The starting design is a three-helix minibinder modelled against ABC-three component system middle component 6, from Bacillales. The target sequence may be a single domain of that protein.

Target: MILPQKHITLSESLFGFGGYILELLSEPKSIDMLWEEFSYSMEKGEYPFGHSFDNLVLVIDYLYIIDAIKIDRGRIFIK

Starting design: SIEILREFFQNELDKLKELVNLDEETYKKIKKFYELLVDALEDFFEKHENVSDEEFEKAFKEFMKEFIRRFKEANQ

Co-folded model of the target and the binder:
Amino acid sequence: MILPQKHITLSESLFGFGGYILELLSEPKSIDMLWEEFSYSMEKGEYPFGHSFDNLVLVIDYLYIIDAIKIDRGRIFIK
Amino acid sequence: SIEILREFFQNELDKLKELVNLDEETYKKIKKFYELLVDALEDFFEKHENVSDEEFEKAFKEFMKEFIRRFKEANQ
Repeated sequence: MILPQKHITLSESLFGFGGYILELLSEPKSIDMLWEEFSYSMEKGEYPFGHSFDNLVLVIDYLYIIDAIKIDRGRIFIK
Repeated sequence: SIEILREFFQNELDKLKELVNLDEETYKKIKKFYELLVDALEDFFEKHENVSDEEFEKAFKEFMKEFIRRFKEANQ
């Protein structure tokens, strides 16, 4: 089966966003801090793909369920 | 093809090993997550071959939310 390029690109963009978020978590941060830093990076053209806040929430849920992060008192930590 | 997606997730697993200090148990959980996801995505892409980009994006988000929820139930 030949997959549509846009559909593959969308999947790659979402999981790549997870990797970007992990890089921001070199220090523990709240979800609001992550959102503000991402928004700034996008405004400066340093991150090439737009994501909604809902996508950020989805990525945090994903990273949490696979045990890549932990959450304590509203702050998100790399495990 | 689906093999492109499998290669993508293998590369993501390799990146995670560099960004997160993974113990063996966590590594196996992430690998299982990606393996199950690739199989589910194959079915998802087949069912959505002929939908608009807007319909696809909406369906994909709902699919991911459901997949994460089911994975959580099966592994917690």

All structures and effects on binding here are computational predictions, not measurements.

The binder lies across a largely helical surface. Its F8, F9, L37 and M64 gather around the target's F15, while its I30, F33, Y34, I68 and F71 cover the target's L58, Y62, I65 and I66. At one end, binder F45, F56 and F60 meet the target's stretch from L3 to L14. At the other, binder L19 and V20 rest on the target's L22. Each variant is built on the running best and compared with it.

Does I30->V/M64->L make the binder stick better to the target in the model?

Result: Yes, it improves predicted binding. In helix 2, V30 keeps the old contact with the target's I66, and in helix 3, L64 meets the target's F15 and L58 as methionine did. Binder L5 picks up target I8, while binder F60 loses target L14. Leucine, being less flexible than methionine, may suit this nonpolar site, but neither mutation can be credited alone. Both are carried forward.

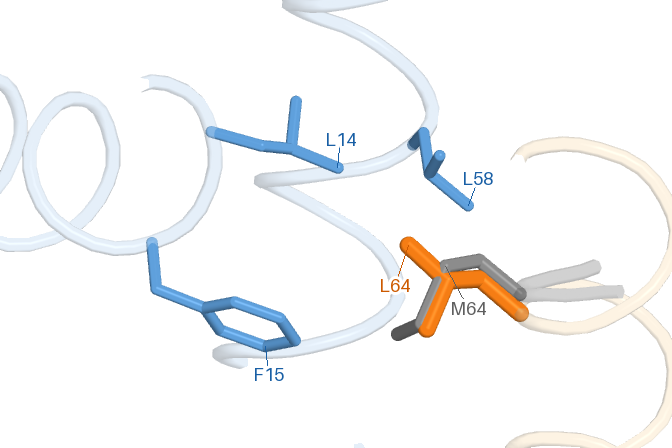
M64->L beside the target's L14, F15 and L58, with the old side chain gray, the new one orange and target residues blue. Throughout, dashed lines are the polar contacts of just the one model drawn; the text follows the consensus of the predictions, so the two can differ.

Is the I68->L variant predicted to lose affinity for the target?

Result: No, it gains computed affinity. Isoleucine at this helix 3 position touches the target's L58 and Y62, whereas leucine touches Y62 and I65. The two are the same size, so the gain probably comes from shape: leucine branches farther from the backbone and also favors a helix. L68 joins the running best.

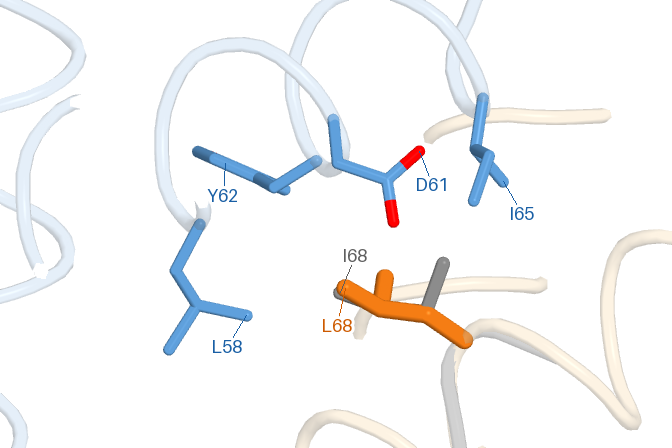
I68->L with the target's L58, D61, Y62 and I65.

Does E49->R make this a weaker binder in the prediction?

Result: Not weaker, just about equivalent in the model. The loop residue E49 has no lasting contact with the target, and arginine only grazes the target's H7. Reversing a charge seems to matter little this far out on the rim. The running best keeps E49.

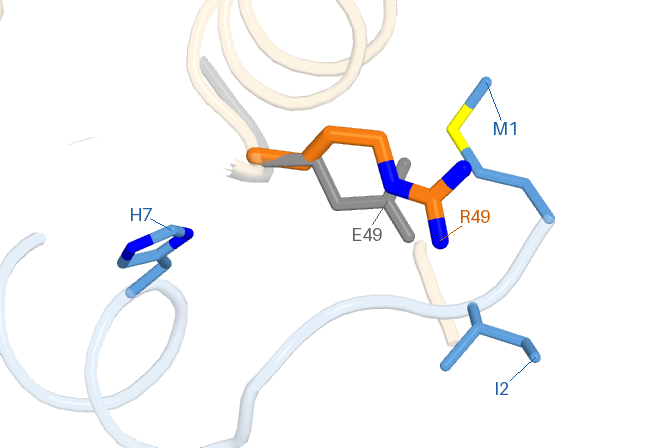
E49->R with the target's M1, I2 and H7.

Is F45->N expected to be affinity-enhancing or affinity-reducing?

Result: Expected to be enhancing. F45, in helix 2, lies against the target's L3 and H7. Asparagine gives up L3 but stays against H7 and hydrogen-bonds to it, as binder E42 now does too. Binder F8 gains target S11 as binder F60 loses it, and binder F56 replaces D53 in packing against target K6. The histidine appears better served by polar partners than by a bulky ring. N45 is carried forward.

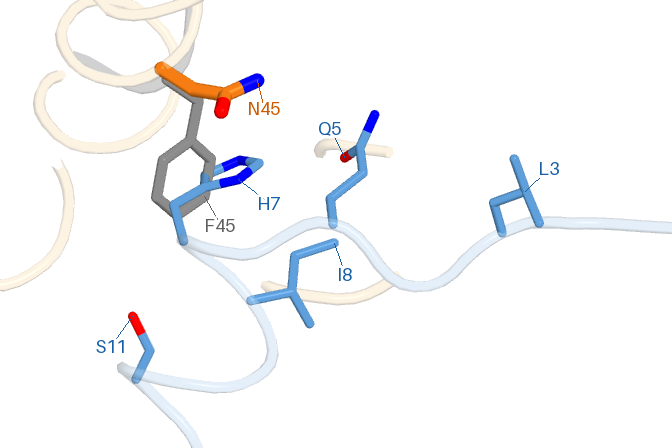
F45->N with the target's L3, Q5, H7, I8 and S11.

Would F33->Y/L64->V give a better predicted grip on the target?

Result: No, it makes predicted binding far worse, and the model cannot place the binder reliably. F33, in helix 2, normally covers the target's Y62 and I66, and L64 its F15 and L58. Tyrosine may push a hydroxyl into tight packing, and the shorter valine may leave a gap. Either or both could be responsible, and neither is kept.

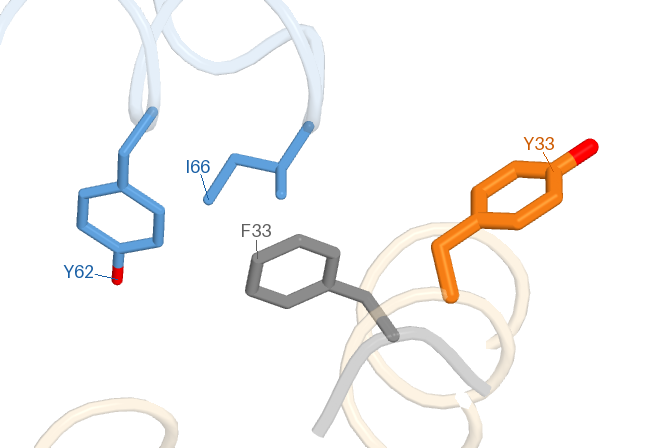
F33->Y with the target's Y62 and I66, the variant laid onto the earlier design's pose.

Does the F9->K variant lose modelled affinity for the target?

Result: Yes, much of the predicted affinity is lost, and no dependable binding mode emerges. F9, in helix 1, is part of the cluster around the target's F15. Lysine removes an aromatic partner and probably brings a charge where water cannot easily reach it. F9 stays.

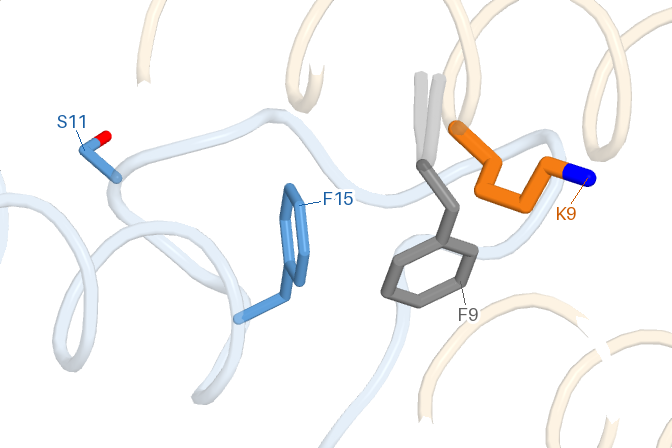
F9->K with the target's S11 and F15.

Is the binder predicted to be weaker with K29->R/F60->R?

Result: Yes, a far weaker binder in the prediction, with its position left uncertain. K29, in helix 2, forms a salt bridge with the target's D67 and a hydrogen bond to the backbone of its I65. Arginine could in principle do both. Putting a charge in place of F60, which sits in helix 3 against the target's L10, looks more disruptive, though the pair cannot establish that. Both mutations are dropped.

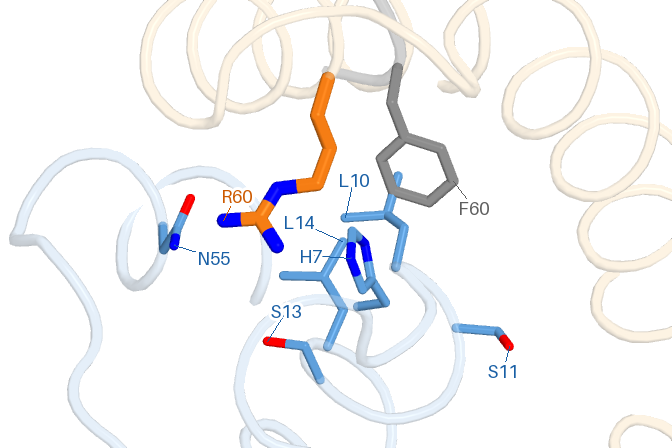
F60->R with the target's H7, L10, S11, S13, L14 and N55.

Should K65->E/L68->Y be expected to enhance affinity or reduce it?

Result: Expected to reduce it sharply, leaving no trustworthy arrangement of the complex. K65, in helix 3, only brushes the target's D54 and L58, but a glutamate there might be repelled by D54. Tyrosine may be too large for the place L68 fills against the target's Y62 and I65. The two effects cannot be separated, and the running best stands.

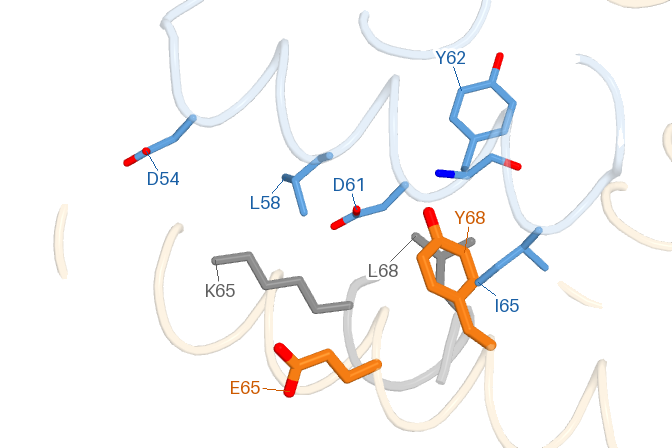
L68->Y and K65->E with the target's D54, L58, D61, Y62 and I65.

Does L41->Y improve the binder's computed hold on the target?

Result: No, it makes computed binding much worse. L41, in helix 2, makes only glancing contact with the target's H7 and S11. Tyrosine adds a hydrogen bond to the backbone of that histidine, and binder D53 and F60 regain earlier packing. However, binder I4 and L5 both lose target I8, and binder K29 loses its hydrogen bond to target I65. The ring may shift the way the binder sits, at a cost the new bond cannot repay. L41 is retained.

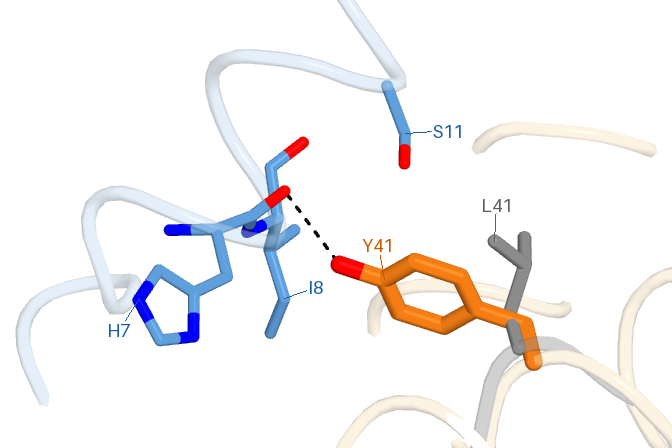
L41->Y with the target's H7, I8 and S11.

Is affinity for the target predicted to fall in the L64->Q variant?

Result: Yes, predicted affinity falls steeply, and the model no longer settles on a placement. Glutamine is close to leucine in size but would put a polar amide against the target's F15 and L58, whose side chains offer it no good hydrogen bonds. Since methionine and leucine both sit there, the site seems to need nonpolar character. L64 remains.

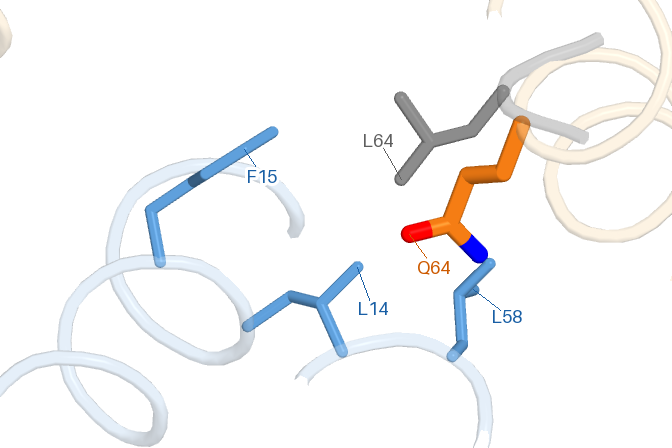
L64->Q with the target's L14, F15 and L58, the variant laid onto the earlier design's pose.

Does the model make F56->N a weaker binder of the target?

Result: Yes, it is predicted to be weaker. F56, in helix 3, spreads across the target's K6, H7 and L10, while asparagine just reaches L10. Binder F8 also loses target S11, and binder E42 its hydrogen bond to target H7. The swap that helps at position 45 hurts here, probably because this ring provides broad cover that a small amide cannot. F56 is kept.

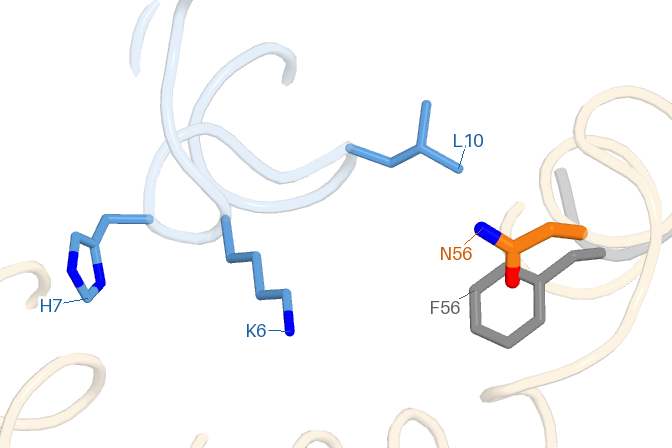
F56->N with the target's K6, H7 and L10.

Is L5->R/F71->M expected to raise or lower affinity?

Result: Expected to lower it greatly, with no convincing docked structure. L5, in helix 1, rests on the target's I8, and F71, in helix 3, on its I65. Arginine brings charge to a nonpolar contact, while methionine replaces a rigid ring with a flexible chain. The share of each is unknown, and neither goes forward.

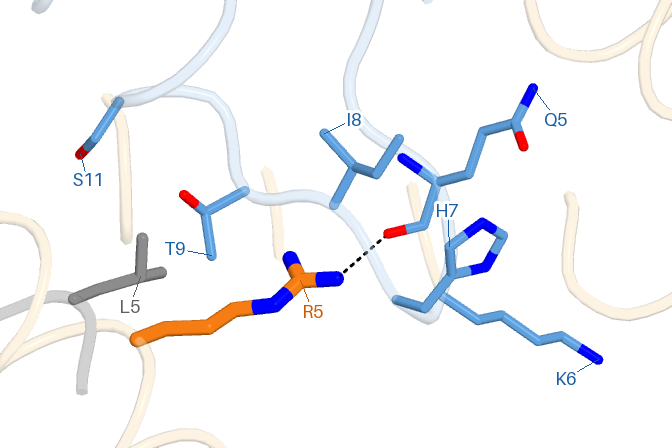
L5->R with the target's Q5, K6, H7, I8, T9 and S11.

Does L19->M help the binder stick to the target in the prediction?

Result: No, predicted binding stays roughly where it was. Methionine at this helix 1 position meets the target's L22 and E23 just as leucine does. One nonpolar chain apparently serves about as well as the other, and the running best keeps L19.

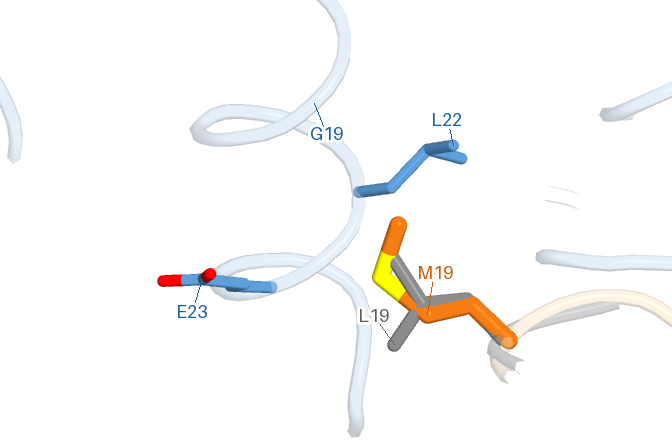
L19->M with the target's G19, L22 and E23.

Does the V20->E/E57->A variant lose computed affinity?

Result: Yes, the computed loss is large, and the binder's placement becomes unreliable. The loop residue V20 nestles among the target's L22, A68, I78 and K79. This mostly nonpolar spot probably suits glutamate poorly, despite the lysine. Alanine in helix 3 also removes most of the side chain that E57 lays on the target's L10, so the loss cannot be pinned on position 20. Neither mutation is adopted.

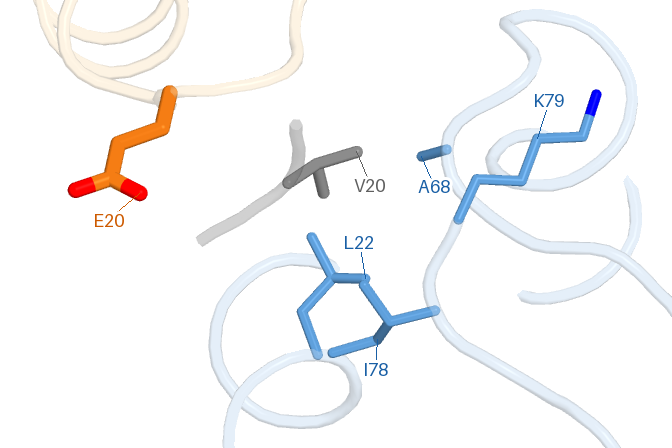
V20->E with the target's L22, A68, I78 and K79, the variant laid onto the earlier design's pose.

Would F60->L/L68->Y make for a weaker binder in the model?

Result: Yes, a much weaker one by prediction, with no well-defined complex. Leucine shrinks the side chain facing the target's L10, and tyrosine enlarges the one facing its Y62 and I65. Both variants carrying Y68 fare badly, which casts suspicion on it, but each includes a second mutation. F60 and L68 stay.

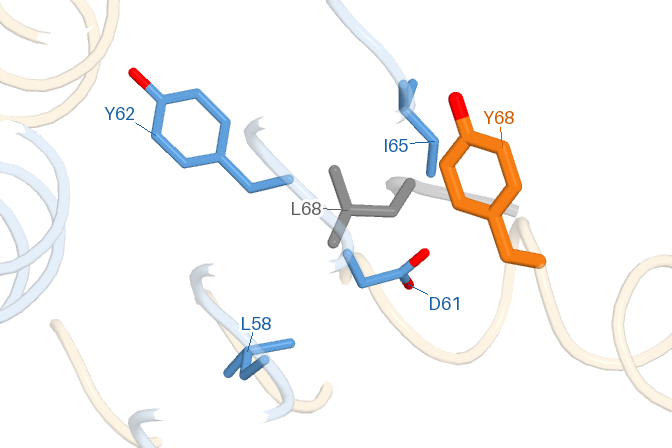
L68->Y with the target's L58, D61, Y62 and I65, the variant laid onto the earlier design's pose.

Is L19->I expected to strengthen binding or weaken it?

Result: Expected to do neither. Isoleucine keeps the target's L22 and trades its E23 for I78, while binder V20 loses target L22. The contacts seem to be redistributed with little net effect. Together with the methionine variant, this suggests that position 19 accepts several nonpolar shapes. The running best is unchanged.

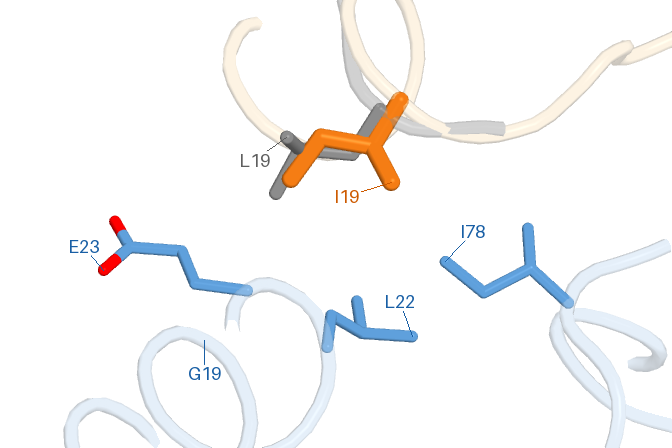
L19->I with the target's G19, L22, E23 and I78.

Is the binder modelled to stick better with L5->N?

Result: No, modelled binding is far worse, and the binder finds no secure position. Asparagine offers little nonpolar surface to the target's I8 and is less favorable in a helix than leucine. A mutation at position 5 is thus enough on its own to do the damage, which fits the earlier variant containing R5. L5 is retained.

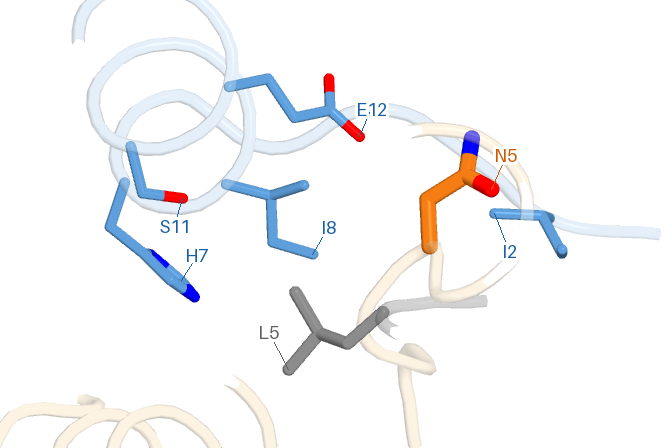
L5->N with the target's I2, H7, I8, S11 and E12.

Does the L68->E variant give up predicted affinity for the target?

Result: Yes, a great deal of predicted affinity is lost, along with any clear docking geometry. Glutamate would set a negative charge against the target's Y62 and I65, near its acidic D61. Burial of that charge and repulsion are both plausible causes, consistent with isoleucine and leucine being accepted here. L68 remains.

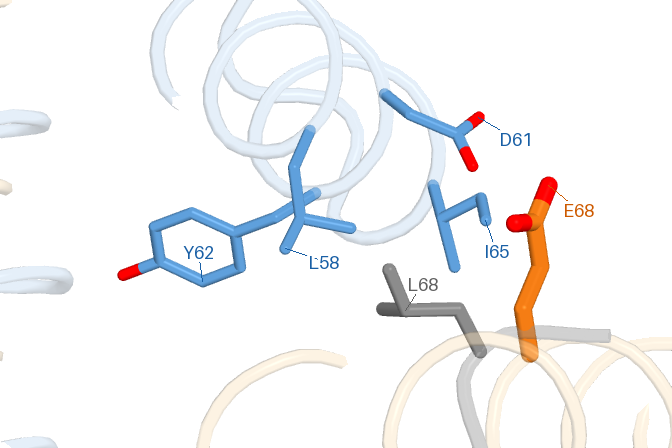
L68->E with the target's L58, D61, Y62 and I65, the variant laid onto the earlier design's pose.

Does L41->Q leave the binder weaker in the prediction?

Result: Yes, far weaker as computed, and the model is unsure where it sits. Leucine's faint contacts with the target's H7 and S11 do not explain so large a loss. Since tyrosine also fares badly, L41 may support the binder's own packing in a way that neither a polar nor a bulkier side chain can. The mutation is not kept.

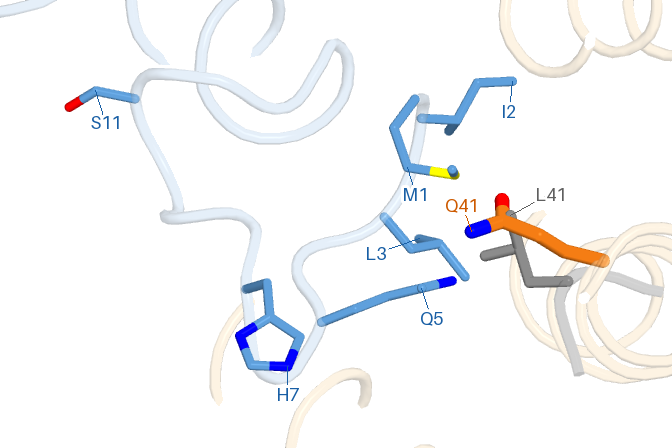
L41->Q with the target's M1, I2, L3, Q5, H7 and S11.

The best design overall carries I30->V/F45->N/M64->L/I68->L. It is predicted to bind far better than the starting design, with a confidently modelled interface.

Final design: SIEILREFFQNELDKLKELVNLDEETYKKVKKFYELLVDALEDFNEKHENVSDEEFEKAFKEFLKEFLRRFKEANQ

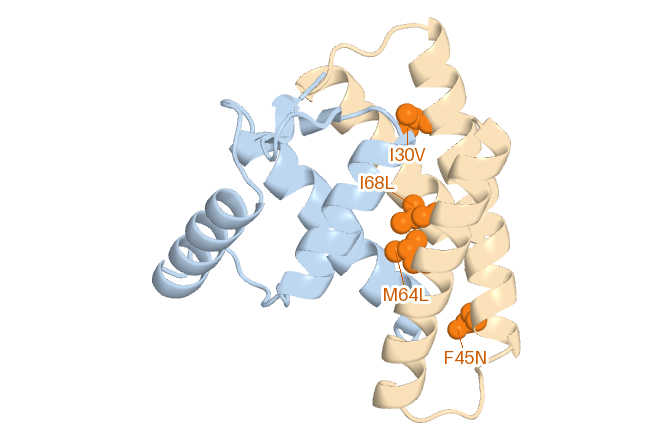
The whole final complex, with the target pale blue, the binder pale orange and the side chains that differ from the start as orange spheres.

For this target, the predictions favor a broad nonpolar face with polar partners at its edge. Single mutations support leucine at binder position 5 against the target's I8, phenylalanine at 9 against its F15, leucine at 64 against its F15 and L58, and leucine at 68 against its Y62 and I65. They also favor phenylalanine at 56 across the target's K6, H7 and L10, and leucine at 41 despite its slight contact. Beside the target's H7, the small hydrogen-bonding asparagine at 45 is preferred to phenylalanine.

Binder V20, K29, F33, E57, F60 and F71 also contact the target and are sensible to keep, though they are changed only in pairs. There is more freedom at position 19, where leucine, methionine and isoleucine are about equal, and at 49, which takes either charge. The predictions argue against polar or charged side chains at 5, 9, 64 and 68, against a small polar residue at 56, and against tyrosine or glutamine at 41, even when the change adds a hydrogen bond.